Side-chain edits in a minibinder against a RelE/ParE family toxin

The target was a type II toxin-antitoxin system RelE/ParE family toxin from Fusobacteriales.

Target sequence: MKQEFIIDFIICKPAKSFFKKHENIKEKFKNNIILHFKGQRNIDIKKLIGYSDLFRMRINSYRVIYKVINNKIILIDVIDADNRGDILKGVVAN

Starting binder sequence: MSELEELRAARRLFREAARMALRGEISKEEFVNRLSSLAKVLRARPEFDDAYDDVLGGAYPDLSNREAIREFVEAMEELIDEVERRLRQ

Backbone model:
């Protein structure tokens, strides 16, 4: 879907902490979101199971967890798939 | 223990947690922790990366909302059924 609109990014505390150390991943995510909404199909995005309309974008070993509400992209957390302890953090949405 | 046996054990733990959640007898943190055995099985094969991501980042329900719990359980059962089918191939 190609649309010209402003996308507002809201970064929650867990994701903000990650992005302080990984600015390149934050910029890659923002660019990929824009490309995705313009119709690019090679962006690795998946809707996660459950009610809350959570999505995950893969970038390298990282998974950026986010929601889409109207024109807003709410970045909730970033999970490192190479870190086997991440399951205990679980994303609590809703 | 085989991968299939591990999956079935993880499924039992999940189902116990689901029953407890429907009765209001489990915290959200413990409900989420009960999925760690499933995550372990899913780590064993790259073909399960999508399922693993669902478990890691899944939208765990508000445990005060019984309909949300039931729909989450249904989605998780479908995920586990698909993993089981692939392990049998």
């Amino acid at each position: 879907m190609k649309q010209e609109f402003i996308i507002d990014f809201i970064i929650c505390k867990p994701a903000k902490s990650f992005f302080k150390k990984h600015e390149n991943i934050k910029e890659k995510f923002k660019n990929n979101i824009i490309l995705h909404f313009k119709g690019q199909r090679n962006i690795d995005i998946k809707k996660l199971i459950g009610y809350s309309d959570l999505f995950r974008m893969r970038i390298n070993s990282y998974r950026v967890i986010y929601k889409v509400i109207n024109n807003k992209i709410i970045l909730i957390d970033v999970i490192d798939a190479d870190n086997r302890g991440d399951i205990l953090k679980g994303v609590v949405a809703n | 223990m085989s991968e299939l046996e591990e999956l079935r054990a993880a499924r039992r733990l999940f189902r116990e947690a689901a029953r407890m959640a429907l009765r209001g007898e489990i915290s959200k943190e413990e409900f989420v922790n009960r999925l760690s055995s499933l995550a372990k099985v899913l780590r064993a094969r790259p073909e399960f990366d999508d399922a693993y991501d669902d478990v890691l980042g899944g939208a765990y329900p508000d445990l005060s909302n019984r309909e949300a719990i039931r729909e989450f359980v249904e989605a998780m059962e479908e995920l586990i059924d698909e993993v089981e089918r692939r392990l049998r191939q």

All structures and binding effects described here were computed, and only experiments could confirm them.

The first variant, L56Q, was predicted to be helpful. In the binder's third helix, Leu56 had rested against target Ile79, and glutamine kept that contact while also reaching target Leu88. The binder shifted, bringing its Tyr60 against target Ile65 and Ile76 and into a hydrogen bond with target Asp77. Backbone hydrogen bonds from binder Asp49 and Ala59 were lost. The benefit may therefore have come from the new seating as much as from glutamine itself. The edit was carried forward.

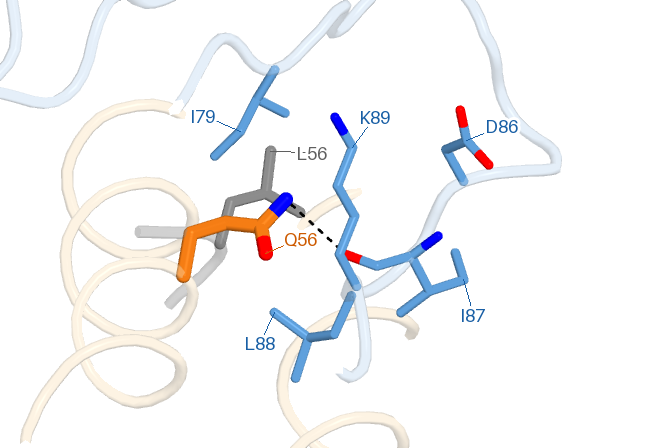
The L56Q edit, with the old side chain in gray, the new one in orange, and target residues including Ile79 and Leu88 in blue. The close-ups each come from a single predicted structure, whose polar contacts are dashed; a bond that most other predictions lack is treated as absent in the text.

Combining the reversal Q56L with Y60F was predicted to be harmful relative to the best design so far. Binder Leu56 no longer reached target Leu88. Binder Phe60 still lay against target Ile65 and Ile76 and also met Leu54 and Val91, but it had no hydroxyl to offer target Asp77. Either loss could have outweighed the added nonpolar contact, and neither edit was kept.

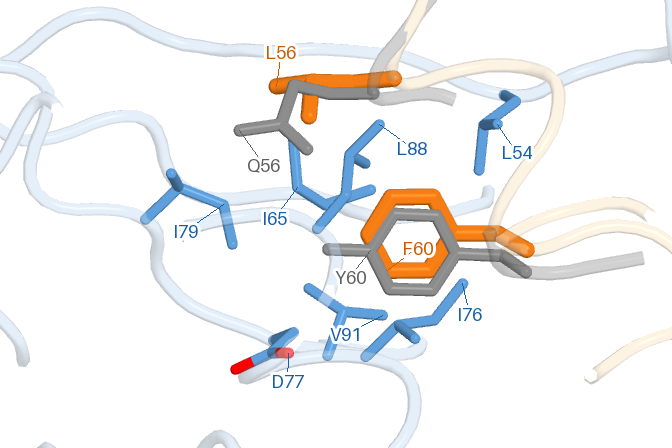
Q56L and Y60F, with target residues including Ile65, Ile76, Asp77, Ile79 and Leu88.

For R43W with E71K, the predicted effect was very harmful. Arg43, in the binder's second helix, had lain against target Arg84 and hydrogen-bonded to its backbone, while Glu71, in the fourth helix, had only grazed target Gly50. The variant could not be placed reliably on the target, so there were no new contacts to interpret and no way to divide the blame. Both edits were dropped.

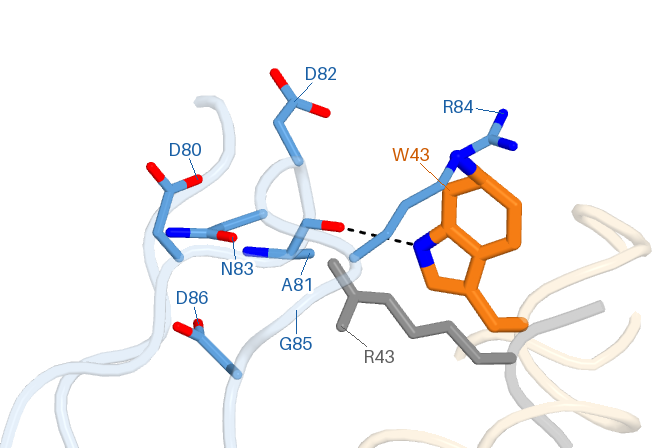
R43W beside the target segment from Asp80 to Asp86, which includes Arg84.

P61L was predicted to be very helpful and joined the best design so far. In the loop after the binder's third helix, Pro61 had touched target Tyr51. Leucine preserved this contact and added a backbone hydrogen bond to the same residue. Proline lacks an amide hydrogen and restricts the chain's shape, so replacing it plausibly freed the backbone to form that bond while retaining a nonpolar side chain beside the ring.

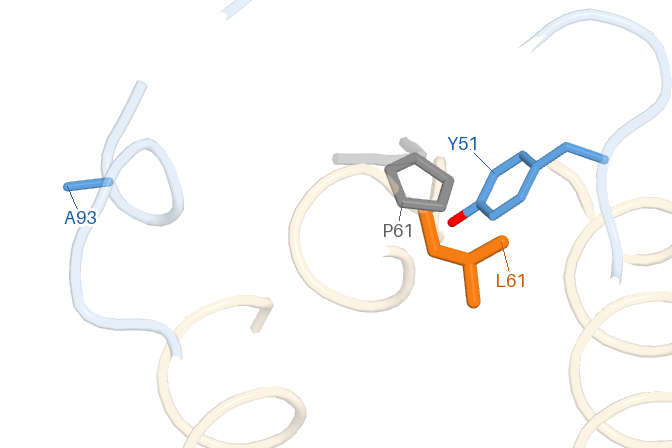
P61L with target Tyr51 and Ala93.

The edit D53Y was very harmful in the prediction and was discarded. From the binder's third helix, Asp53 had formed salt bridges with target Arg56, Arg58 and Arg63. With tyrosine there, no dependable arrangement of the complex emerged. A bulky neutral ring was probably a poor substitute for a compact carboxylate amid so much positive charge.

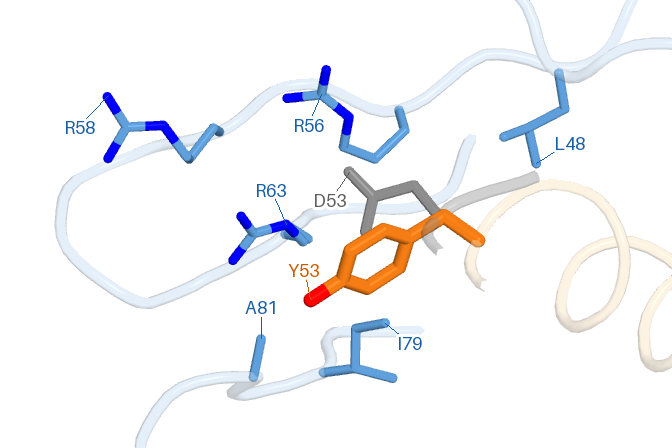
D53Y with target residues including Arg56, Arg58 and Arg63.

L79I was also predicted to do great harm. Leu79, in the binder's fourth helix, had sat against target Ile49, which isoleucine scarcely reached. Binder Asp49 lost a salt bridge to target Arg58, binder Asp50 its packing against target Lys46, and binder Asp54 its hydrogen bond to the backbone of target Ile49. New contacts from binder Arg43 and Tyr60 did not compensate. Moving the side chain's branch point apparently disturbed the fit well beyond the edited site, and leucine stayed.

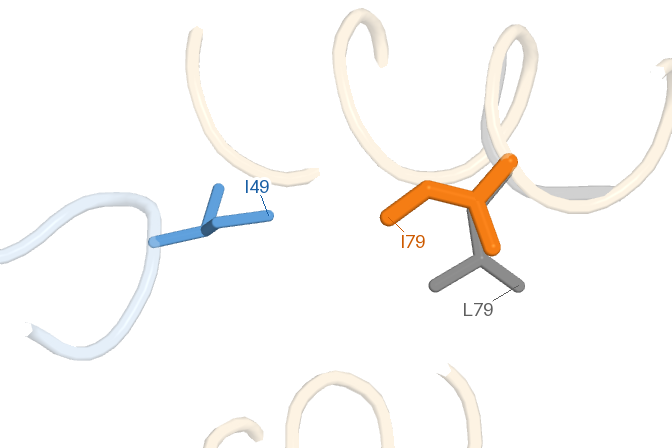
L79I near target Ile49, with the old binder superimposed on the new pose.

Together, E71R and F72Y were predicted to be helpful, and both were carried forward. In the binder's fourth helix, Arg71 only brushed target Gly50, as glutamate had, and Tyr72 lay against target Tyr51, as phenylalanine had. These unchanged contacts did not explain the gain, and neither edit could be credited alone.

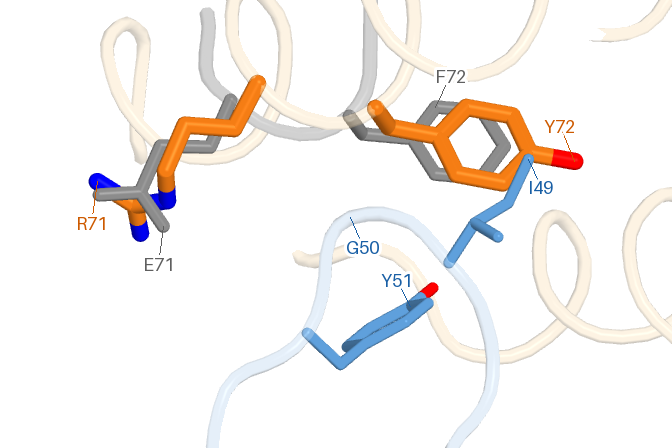
E71R and F72Y with target Ile49, Gly50 and Tyr51.

A variant carrying G57A and L61F came out as very harmful in the prediction. Binder Gly57, in the third helix, and binder Leu61 had each made a backbone hydrogen bond to target Tyr51. Those bonds vanished as the new alanine met target Leu48 and the phenylalanine met target Gly50. Binder Tyr72 switched from target Tyr51 to Ile49, with which binder Leu79 lost contact. Added bulk at one or both sites seems to have spoiled the close fit around the target tyrosine, and the pair was rejected.

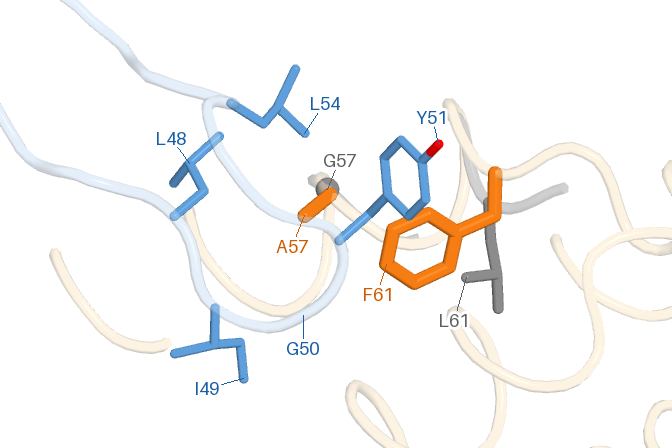
G57A and L61F with target Leu48, Ile49, Gly50, Tyr51 and Leu54.

R71S was predicted to be harmless, leaving the design about level. Where binder Arg71 had hardly touched target Gly50, serine made a hydrogen bond to its backbone. Such a bond may do little more than replace one to water. The result also suggested that a positive charge here was dispensable, although without a gain the arginine stayed.

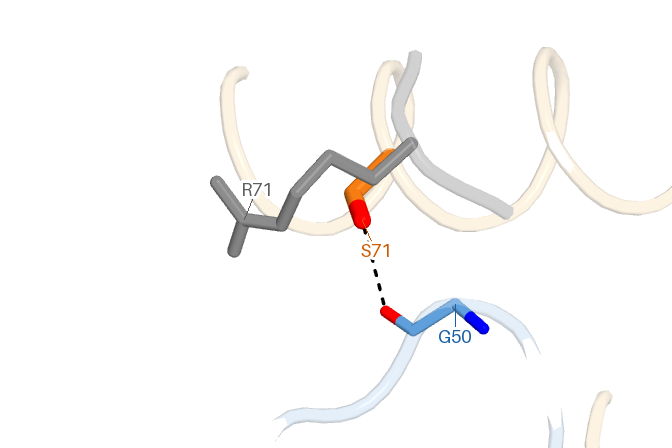
R71S beside target Gly50.

The prediction for R43Y was likewise harmless, with no appreciable change. Like the arginine before it, binder Tyr43 leaned on target Arg84, and it also touched target Ala81 and hydrogen-bonded to that residue's backbone. The position could evidently accommodate an aromatic ring, but the extra contacts brought no advantage and the edit was not adopted.

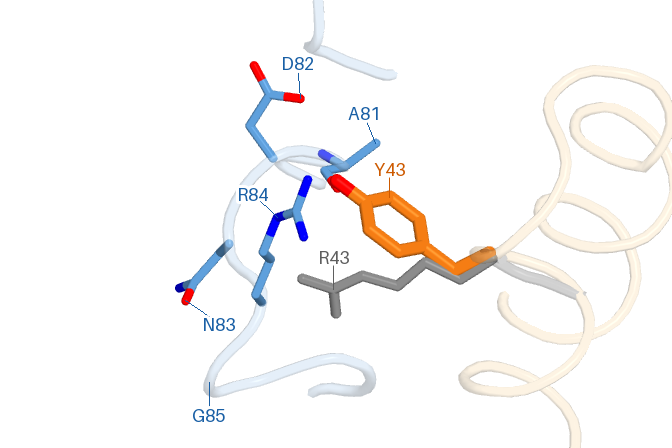
R43Y alongside the target segment from Ala81 to Gly85.

D53G was predicted to be very harmful and was set aside. Binder Gly53 made only glancing contact with target Leu48, and the salt bridges to target Arg56, Arg58 and Arg63 were gone. Binder Val32 also parted from target Val91. Since removing the side chain hurt, as enlarging it had, the missing charge was the likely common cause. Glycine may additionally have loosened the helix.

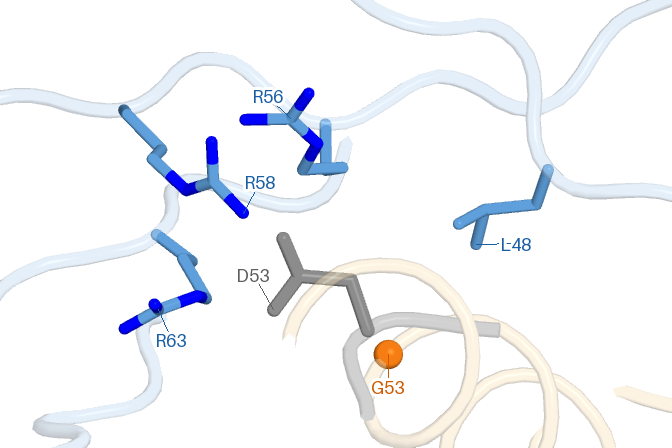
D53G with target Leu48, Arg56, Arg58 and Arg63.

With N33W, the computed effect was harmless but negligible. Neither asparagine nor tryptophan at this site in the binder's second helix held a consistent contact with the target. The large ring apparently had no surface to settle on, and the best design so far retained Asn33.

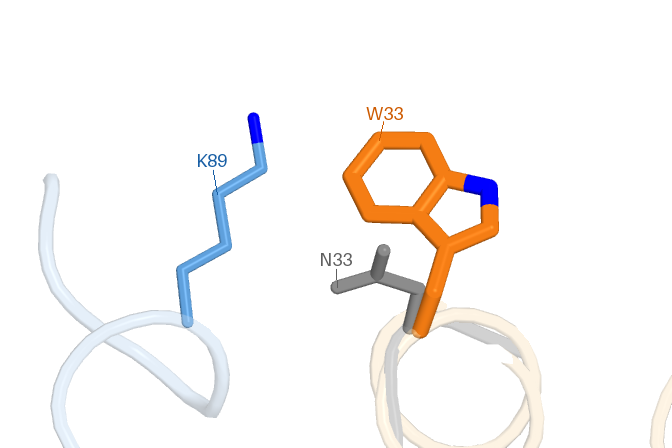
N33W with target Lys89.

G57S was predicted to be harmful. Binder Ser57 kept glycine's backbone hydrogen bond to target Tyr51 and added packing against target Leu48 and Tyr51, while binder Val32 lost touch with target Val91. Alanine at this position had also met target Leu48, which suggested that even a small side chain crowded the spot. Glycine was retained.

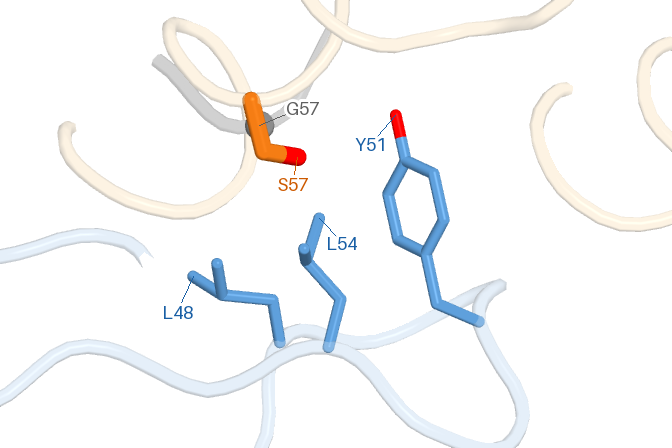
G57S with target Leu48, Tyr51 and Leu54.

The D53A variant was harmful by prediction, though less so than D53Y or D53G, and was not kept. Binder Ala53 touched target Lys46 but could not replace the salt bridges to the target's arginines. A new salt bridge from binder Asp49 to target Arg56 may have softened the loss, as may alanine's small size and preference for helices.

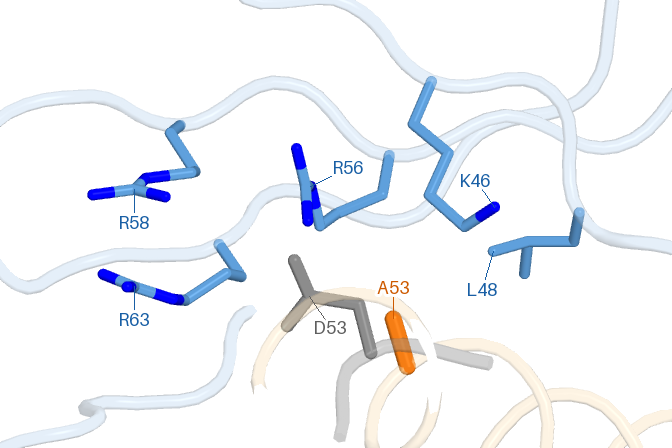
D53A with target Lys46, Leu48, Arg56, Arg58 and Arg63.

Pairing V32A with L35T was predicted to be harmless and made little difference. In the binder's second helix, Val32 had rested on target Leu88 and Val91, and Leu35 had skimmed that same leucine. Neither replacement kept a stable contact, while binder Asp53 gained packing against target Arg63. This nonpolar patch seemed to contribute little, unless the adjustment elsewhere offset its loss. The edits were not carried forward.

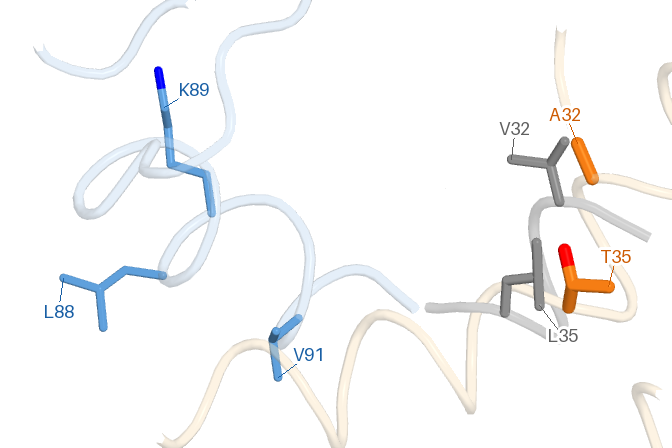
V32A and L35T with target Leu88, Lys89 and Val91.

D49A and Q56V together were harmless in the prediction, roughly matching the best design so far without replacing it. Binder Ala49 gave up a salt bridge to target Arg63 and only grazed that residue and target Arg58. Binder Val56 held on to target Ile79 but not Leu88, and binder Tyr60 lost contact with target Leu54. Unless the edits offset each other, neither the charge at position 49 nor glutamine itself at position 56 was essential.

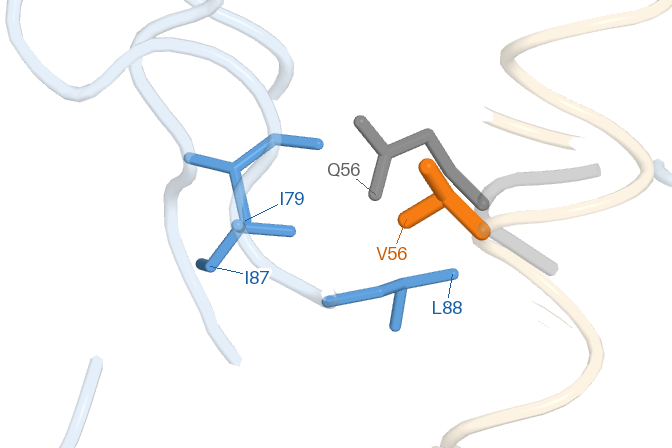
Q56V with target Ile79, Ile87 and Leu88.

The best design overall carried L56Q, P61L, E71R and F72Y. It was predicted to be far better than the starting design, and its interface was modelled with confidence.

Final binder sequence: MSELEELRAARRLFREAARMALRGEISKEEFVNRLSSLAKVLRARPEFDDAYDDVQGGAYLDLSNREAIRRYVEAMEELIDEVERRLRQ

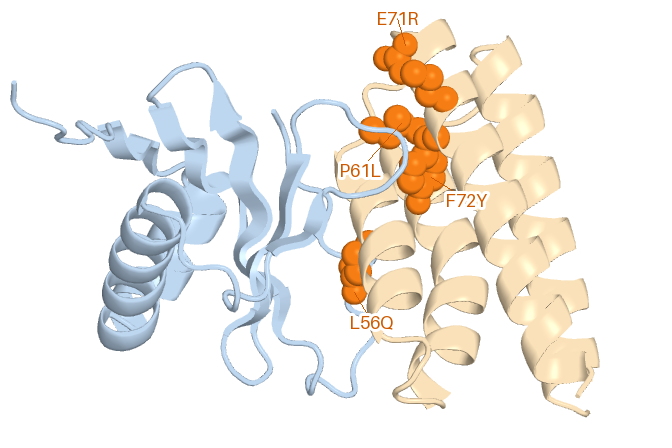
The whole final complex, with the target in pale blue, the binder in pale orange, and side chains that differ from the start as orange spheres.

The predictions favored a binder that met the target's basic strands with an acidic helix. Binder Asp53, paired with target Arg56, Arg58 and Arg63, was the clearest requirement, since every replacement tried was harmful. Binder Asp50 and Asp54 extended this network, the latter to target Lys46, although neither was edited. The charge of binder Asp49 appeared expendable.

Around the target loop from Leu48 to Tyr51, the predictions favored close backbone approach and well-fitted packing. On the binder, this meant glycine at 57, leucine in place of proline at 61, and leucine at 79 against target Ile49. Binder Tyr72 supplied a ring against target Tyr51, though its benefit was seen only alongside E71R. Glutamine was preferred to leucine at binder position 56, and binder Tyr60 suited a nonpolar patch bordered by target Asp77, although its hydroxyl was never tested alone.

The changes to avoid, on these predictions, were removing the charge at binder position 53, adding a side chain at 57, and exchanging leucine for isoleucine at 79. The combination of R43W and E71K was also strongly disfavored. Binder positions 32, 33, 35, 43 and 71 otherwise tolerated the edits tried, and extra hydrogen bonds from 43 or 71 brought no predicted gain in binding.